Interviewer: The starting design is a 65-residue minibinder with this sequence: MLEKVKAEADRLLDEGRPYAAWGVLMAYIFAEEDLGVRFDEDETVQDVVDLALRIARRKRGDADQ

Its target is SoxS from Paracoccus: MGAAAVMLPLGVRAAPPSGWRLMMVESPACHHCRAWHAQIGPGYAASAAGRAAPILHVDVDGPYPDGLALARRPWITPTFVLLSDGSEAGRIEGYVGQRYFYPVLEEMMRGAGLTLGA

Folding the sequences together gives this model.
């Protein structure tokens, strides 16, 4: 009694990023993006926020990952979009300095229901 | 003006209002660096905030209300 179900592959298009991700929308010509890369970038992956929401770098002009549900297309760089399985859960527009980044990011993450660990 | 804005942002951050601190700094940076607006020494941080709210509404596609 073997039924050979012909199942077409799911994901004929790229699946959206799974889990929590922080999508950094940036441009090579953006000096605020460069400041972020100098000040935050080296330590982000090891931070509590970075472990909870790994960074995903995207050029503002694309291509964007498939399947995203964004409130609106980013218009300034950098823009940081918190993604939950590809859906926008919040965003931070701009980068204003190292002192302010994690407080704002972690406030956004808590508001979205992301648990940063105990 | 930058020093006034930074002082206000730091105060807001110490009060537990990181979004407000971000907004003040973002408004100043955007207005000065991207639009070329220069603020006189007599202008206030509230003037910067008021400008930032107008710009943010316009850039998000909202009608200025």
């Amino acid at each position: 009694m073997g039924a050979a179900a012909v199942m077409l592959p799911l994901g004929v298009r790229a699946a959206p990023p799974s889990g929590w991700r922080l999508m950094m929308v940036e441009s090579p010509a953006c000096h605020h993006c460069r400041a972020w890369h100098a000040q935050i970038g080296p330590g982000y992956a090891a931070s509590a926020a970075g472990r909870a929401a790994p960074i995903l770098h995207v050029d503002v002009d694309g291509p964007y990952p498939d399947g995203l549900a964004l409130a609106r297309r980013p218009w300034i760089t950098p823009t940081f979009v918190l993604l939950s399985d590809g859906s926008e859960a919040g965003r931070i527009e701009g980068y204003v300095g190292q002192r302010y980044f994690y407080p704002v990011l972690e406030e956004m993450m808590r508001g979205a229901g992301l648990t940063l660990g105990a | 003006m930058l020093e006034k804005v930074k002082a206000e942002a730091d105060r807001l951050l110490d009060e537990g209002r990181p979004y407000a601190a971000w907004g003040v700094l973002m408004a100043y940076i955007f207005a000065e660096e991207d639009l070329g607006v220069r603020f006189d020494e007599d202008e206030t941080v509230q003037d910067v905030v008021d400008l930032a709210l107008r710009i943010a509404r316009r850039k998000r596609g909202d009608a200025d209300q």

How does the binder sit?

Designer: Its first helix lays A9, D10 and L13 against the target's R99, Y100 and P103. Along its second, P18 and Y19 cover target V104 and E107, W22 nestles among target residues from I92 to V104, and L25, M26 and I29 meet target V96. Binder E33 hydrogen-bonds to target H31 and H32. Every structure, gain, loss and tie here is computed, not measured.

Interviewer: Is A56Y a favourable mutation for binding?

Designer: Yes, strongly favourable in the prediction, and this mutant becomes the incumbent, the best design so far. A56, on the third helix, has no lasting contact with the target. Tyrosine reaches the target's W75 and I76 and hydrogen-bonds to its E93, while binder R60 and A63 also settle against W75. The ring probably anchors this helix on the target's hydrophobic loop.

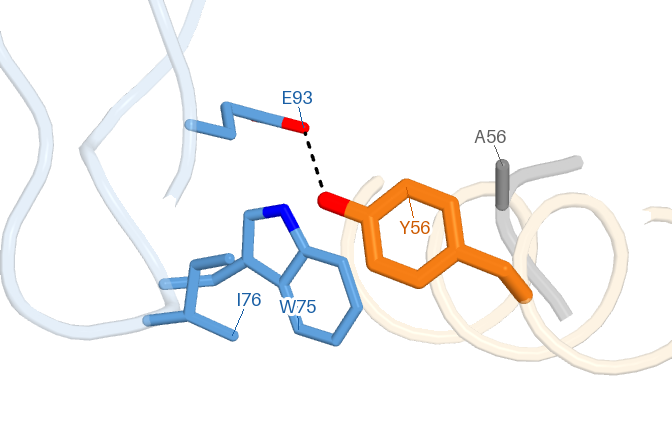
A56Y beside target W75, I76 and E93, with the old side chain gray, the new one orange and target residues blue. The close-ups each come from a single predicted structure, whose polar contacts are dashed; only those that persist from model to model count as bonds in the text.

Interviewer: With L25I+F30Y, would binding suffer?

Designer: Yes, predicted binding suffers badly. On the second helix, I25 keeps leucine's partners, target V96 and Y100. Position 30 leaves target W75 for I76 and a hydrogen bond to the T77 backbone, and binder I29 loses target V96. Either the branched isoleucine or the shifted ring could be disturbing the fit.

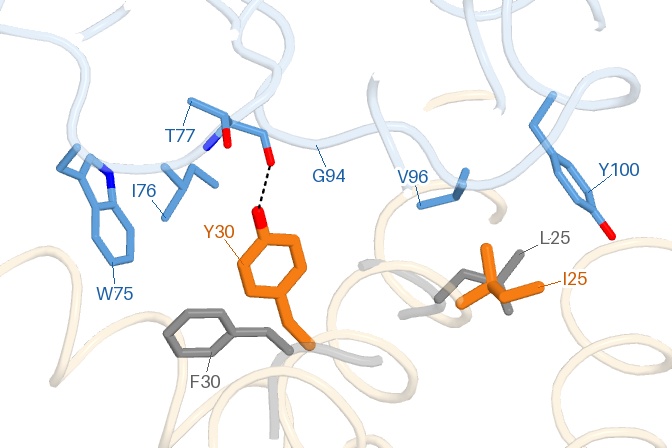
L25I+F30Y with target W75, I76, T77, V96 and Y100.

Interviewer: Does D10A show enhanced affinity over the incumbent?

Designer: No, its predicted affinity is greatly diminished. D10, on the first helix, forms a salt bridge with target R99 and a hydrogen bond with target Y100. Alanine can make neither and only grazes them, which likely explains the loss.

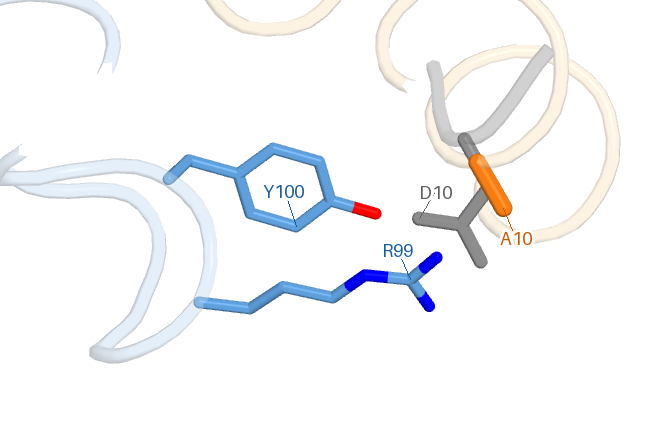
D10A with target R99 and Y100.

Interviewer: What does M26Q do to the interaction?

Designer: It tightens the modelled interaction, and this mutant is the new incumbent. In the middle of the second helix, methionine touches target E93, G94 and V96, whereas glutamine keeps only E93. An amide may be comfortable beside that charged residue, but the contacts don't explain the gain.

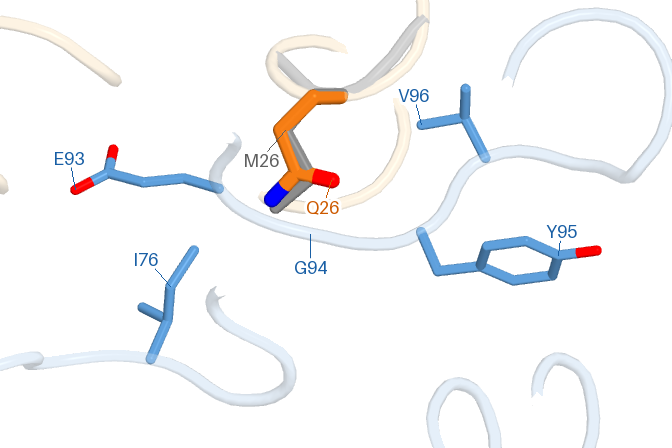
M26Q with target E93, G94 and V96.

Interviewer: Can A9I+I29L out-bind the incumbent?

Designer: No, it is predicted to fall far short. In the incumbent, A9 on the first helix rests against target Y100, and I29 on the second against target V96. The mutant cannot be placed reliably on the target. Isoleucine may crowd a spot sized for alanine, though I29L could contribute too.

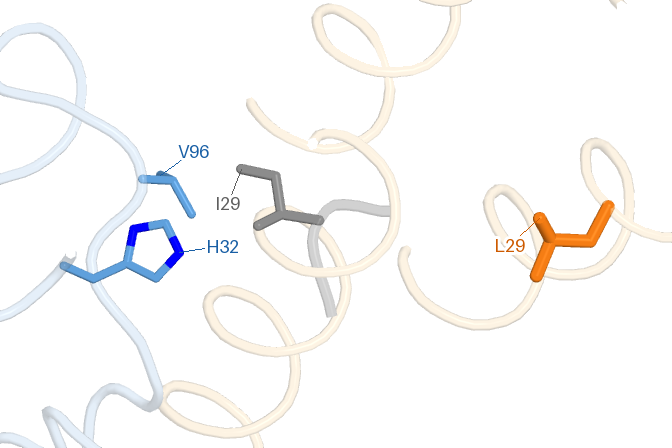
I29L near target H32 and V96, with the mutant laid onto the earlier design's pose.

Interviewer: Is Y56A+R60S a favourable change?

Designer: No, it is computed to be unfavourable. Both third-helix residues lie against target W75, with Y56 hydrogen-bonding to target E93 and R60 forming a salt bridge to it. The small replacements lose all this, and the binder sits differently, A56 just brushing target R91 and I92, and S60 target R72. Removing a positive charge near R72 apparently doesn't compensate.

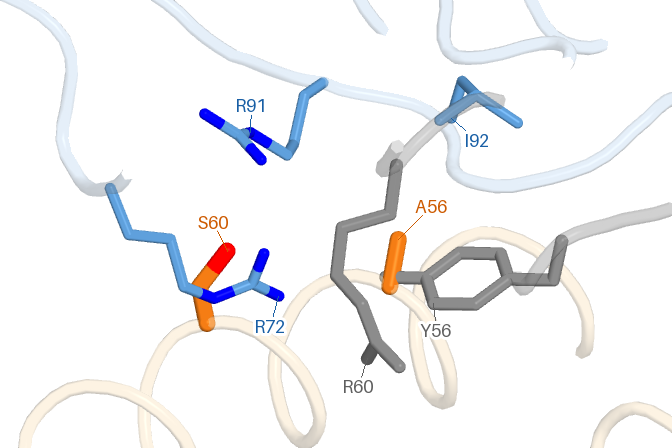
Y56A+R60S with target R72, R91 and I92, the old binder laid onto the new pose.

Interviewer: Would L13W+K59F hurt binding?

Designer: Yes, severely, according to the prediction. On the third helix, F59 touches target W75 just as lysine does. On the first, tryptophan keeps target Y100 and P103 but trades R99 for V104. Binder A9 loses Y100, D10 no longer nestles against R99, and D14 loses its salt bridge to it. The bulky ring may be displacing the first helix, but K59F cannot be cleared.

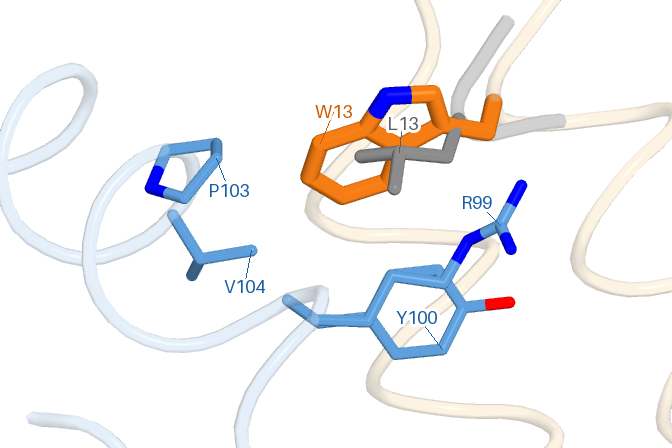
L13W with target R99, Y100, P103 and V104.

Interviewer: Does L13M have higher affinity than the incumbent?

Designer: No, predicted affinity is comparable, so leucine stays. Methionine holds on to target Y100 and P103, although it leaves R99 and binder A9 slips off Y100. A flexible hydrophobic chain of similar size seems enough here.

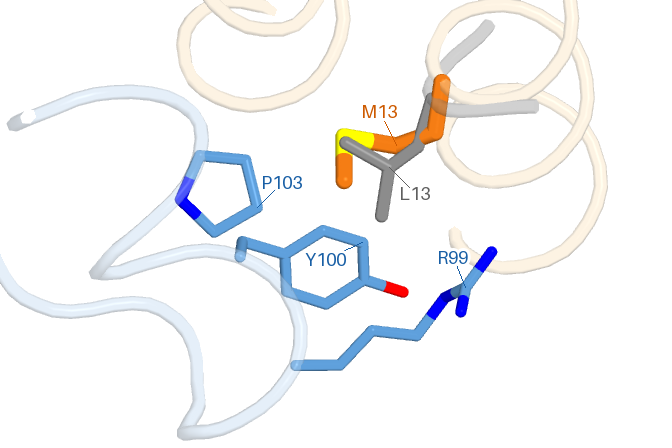
L13M with target R99, Y100 and P103.

Interviewer: Tell me what D10N does to the interaction.

Designer: Nothing notable; the modelled interaction holds, and aspartate stays. Asparagine gives up the salt bridge but hydrogen-bonds to both target R99 and Y100. Set beside the alanine result, that suggests hydrogen bonding matters more here than negative charge.

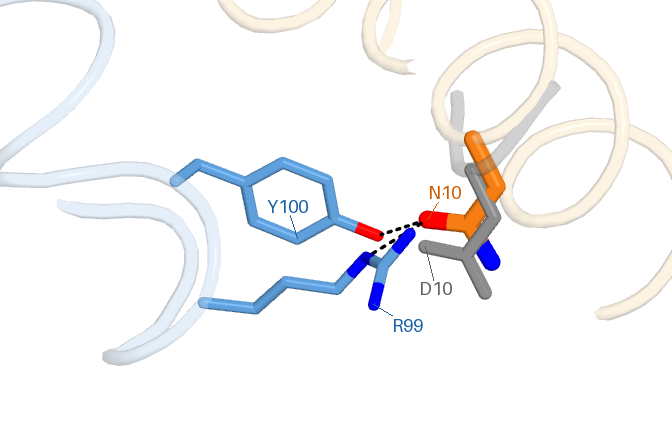
D10N with target R99 and Y100.

Interviewer: Can A21L+W22F beat the incumbent?

Designer: No, it falls well short in the prediction. On the second helix, A21 only skims target Y100, while W22 fits against target I92, V96 and V104 and hydrogen-bonds to the E93 backbone. No dependable binding arrangement emerges for the mutant. Phenylalanine is smaller and lacks tryptophan's ring NH, and leucine may crowd Y100, so either could be responsible.

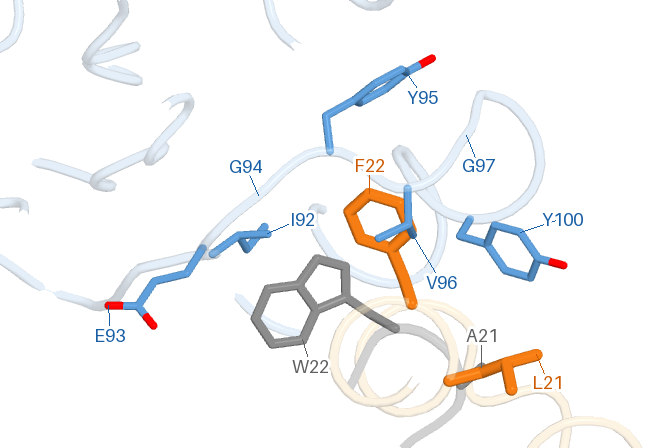
A21L+W22F near target I92, E93, V96 and Y100, with the mutant laid onto the earlier design's pose.

Interviewer: Is D10L favourable for binding?

Designer: No, it is predicted to be very unfavourable, and the mutant's position on the target is uncertain. Leucine resembles aspartate in shape but offers no polar group to target R99 or Y100. Filling the space is apparently not enough.

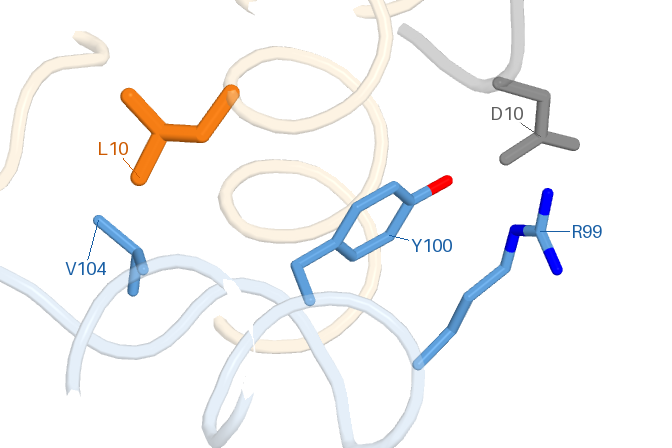
D10L near target R99, Y100 and V104, with the mutant laid onto the earlier design's pose.

Interviewer: If Y19F+Q26L were made, would binding suffer?

Designer: No, predicted binding improves, and both mutations pass into the new incumbent. Early in the second helix, phenylalanine keeps tyrosine's contacts with target V104, E107 and M108, so the hydroxyl looks dispensable. L26 retains target E93 and adds V96, a natural hydrophobic partner. Methionine also reaches V96, though, so that contact is unlikely to be the whole story, and neither mutation can take the credit alone.

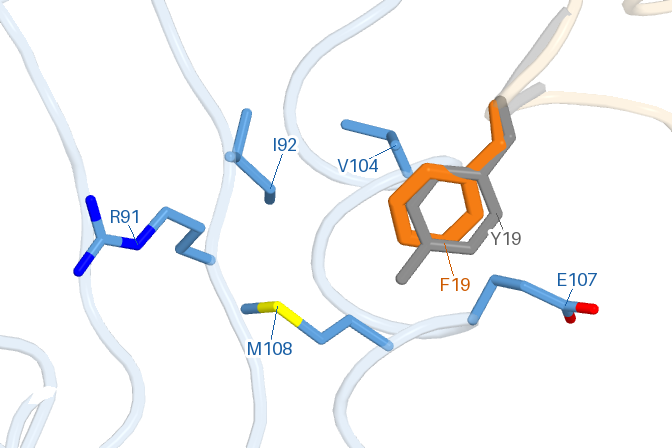
Y19F with target V104, E107 and M108.

Interviewer: Does E33K enhance affinity over the incumbent?

Designer: No, computed affinity is diminished. E33, far along the second helix, hydrogen-bonds to target H31 and H32, while lysine finds no stable partner. Those histidines seem to prefer an acidic hydrogen-bond acceptor to a positive charge.

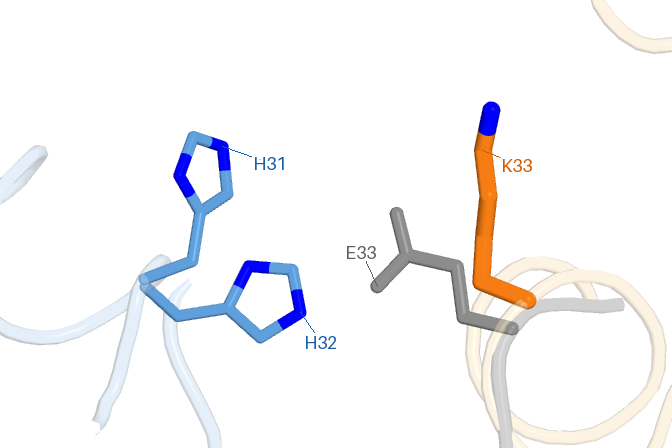
E33K with target H31 and H32.

Interviewer: What does D10R do to the interaction?

Designer: It loosens the predicted interaction greatly, leaving no trustworthy placement. Aspartate's links to target R99 and Y100 give way to a long, positive side chain that would face R99. Repulsion and crowding are both plausible causes.

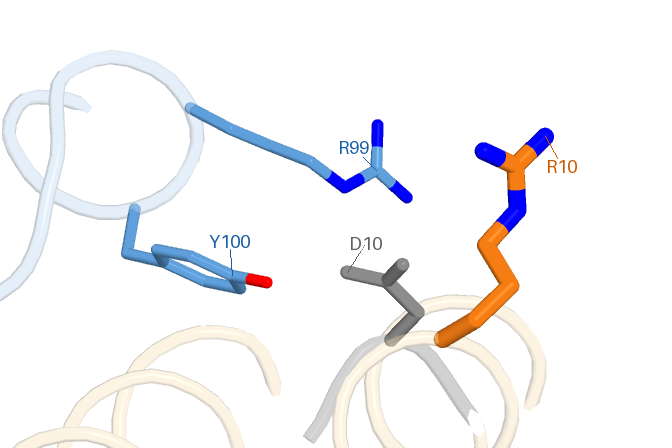
D10R near target R99 and Y100, with the mutant laid onto the earlier design's pose.

Interviewer: Can L25Y+R60F out-bind the incumbent?

Designer: No, it is expected to fall far behind. Y25, on the second helix, still meets target V96 and Y100. F60, on the third, keeps target W75 but cannot form arginine's salt bridge with target E93. Binder Y56 also loses I76 and its hydrogen bond to E93, and K59 leaves W75. The third helix's grip seems to weaken, whether through the missing charge or the added bulk at 25.

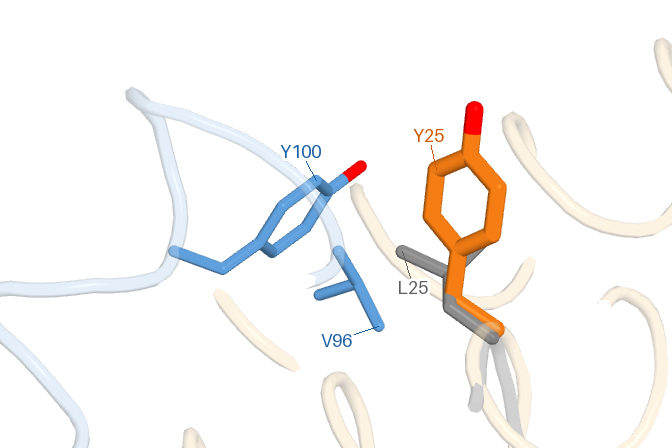
L25Y with target V96 and Y100.

Interviewer: Is Y56S a favourable mutation?

Designer: No, it is highly unfavourable in the prediction. Serine has a hydroxyl but appears too short to use it, losing tyrosine's hold on target W75, I76 and E93. Elsewhere, binder F30 leaves W75, L26 leaves E93, and D14 loses its salt bridge with target R99. The tyrosine probably steadies more than its own patch.

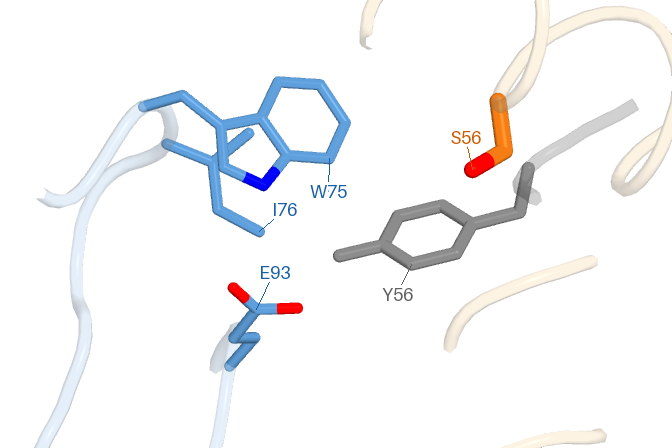
Y56S with target W75, I76 and E93.

Interviewer: Would binding suffer with A9L?

Designer: Yes, modelled binding suffers heavily. Alanine sits against target Y100, and with leucine there the binder has no convincing placement. This mutation comes alone and agrees with the earlier mutant containing A9I, so the first helix likely leaves little room at this position.

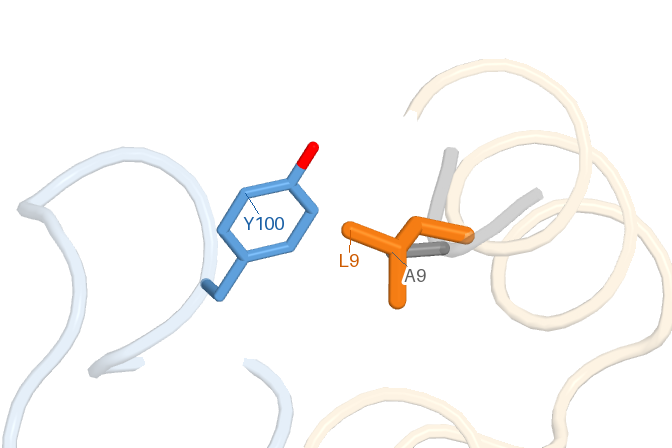
A9L with target Y100.

Interviewer: Does P18L+L26S show greater affinity than the incumbent?

Designer: No, predicted affinity is much reduced. At the start of the second helix, leucine keeps proline's contacts with target P103 and E107 but loses V104. S26 hydrogen-bonds to the target's E93 backbone but gives up V96. Binder A9 leaves target Y100, D10 and L13 ease away from target R99, and R60 moves close to the like-charged target R72. The binder seems to shift, and either mutation could cause that.

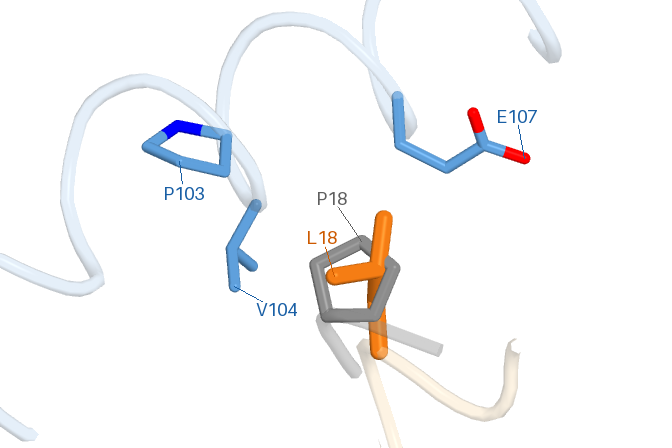
P18L with target P103, V104 and E107.

Interviewer: Which design comes out best overall?

Designer: The one with Y19F+M26L+A56Y, position 26 having passed through glutamine. It is predicted to bind far better than the start, with a confidently modelled interface: MLEKVKAEADRLLDEGRPFAAWGVLLAYIFAEEDLGVRFDEDETVQDVVDLALRIYRRKRGDADQ

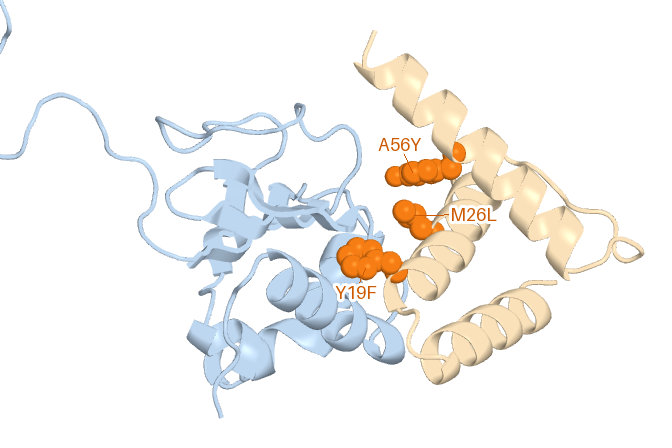
The whole final complex, with the target pale blue, the binder pale orange and side chains that differ from the start as orange spheres.

Interviewer: What does this target want from a binder?

Designer: The predictions favour a hydrophobic second helix with W22 at its centre, against the target's surface from I92 to V104. Binder P18, F19, L25, L26, I29 and F30 flank it, though the evidence for these residues comes from paired mutations. On the third helix, they favour a tyrosine at 56 that spans target W75, I76 and E93, supported by R60's salt bridge to E93.

On the first helix, they favour a small alanine at 9, a short hydrogen-bonding aspartate or asparagine at 10 facing target R99 and Y100, and leucine or methionine at 13. At 33, they prefer glutamate beside target H31 and H32.

They argue against bulk at 9, a nonpolar or positive side chain at 10, lysine at 33 and a small residue at 56. More tentatively, they discourage shrinking W22 or putting large rings at 13 and 25.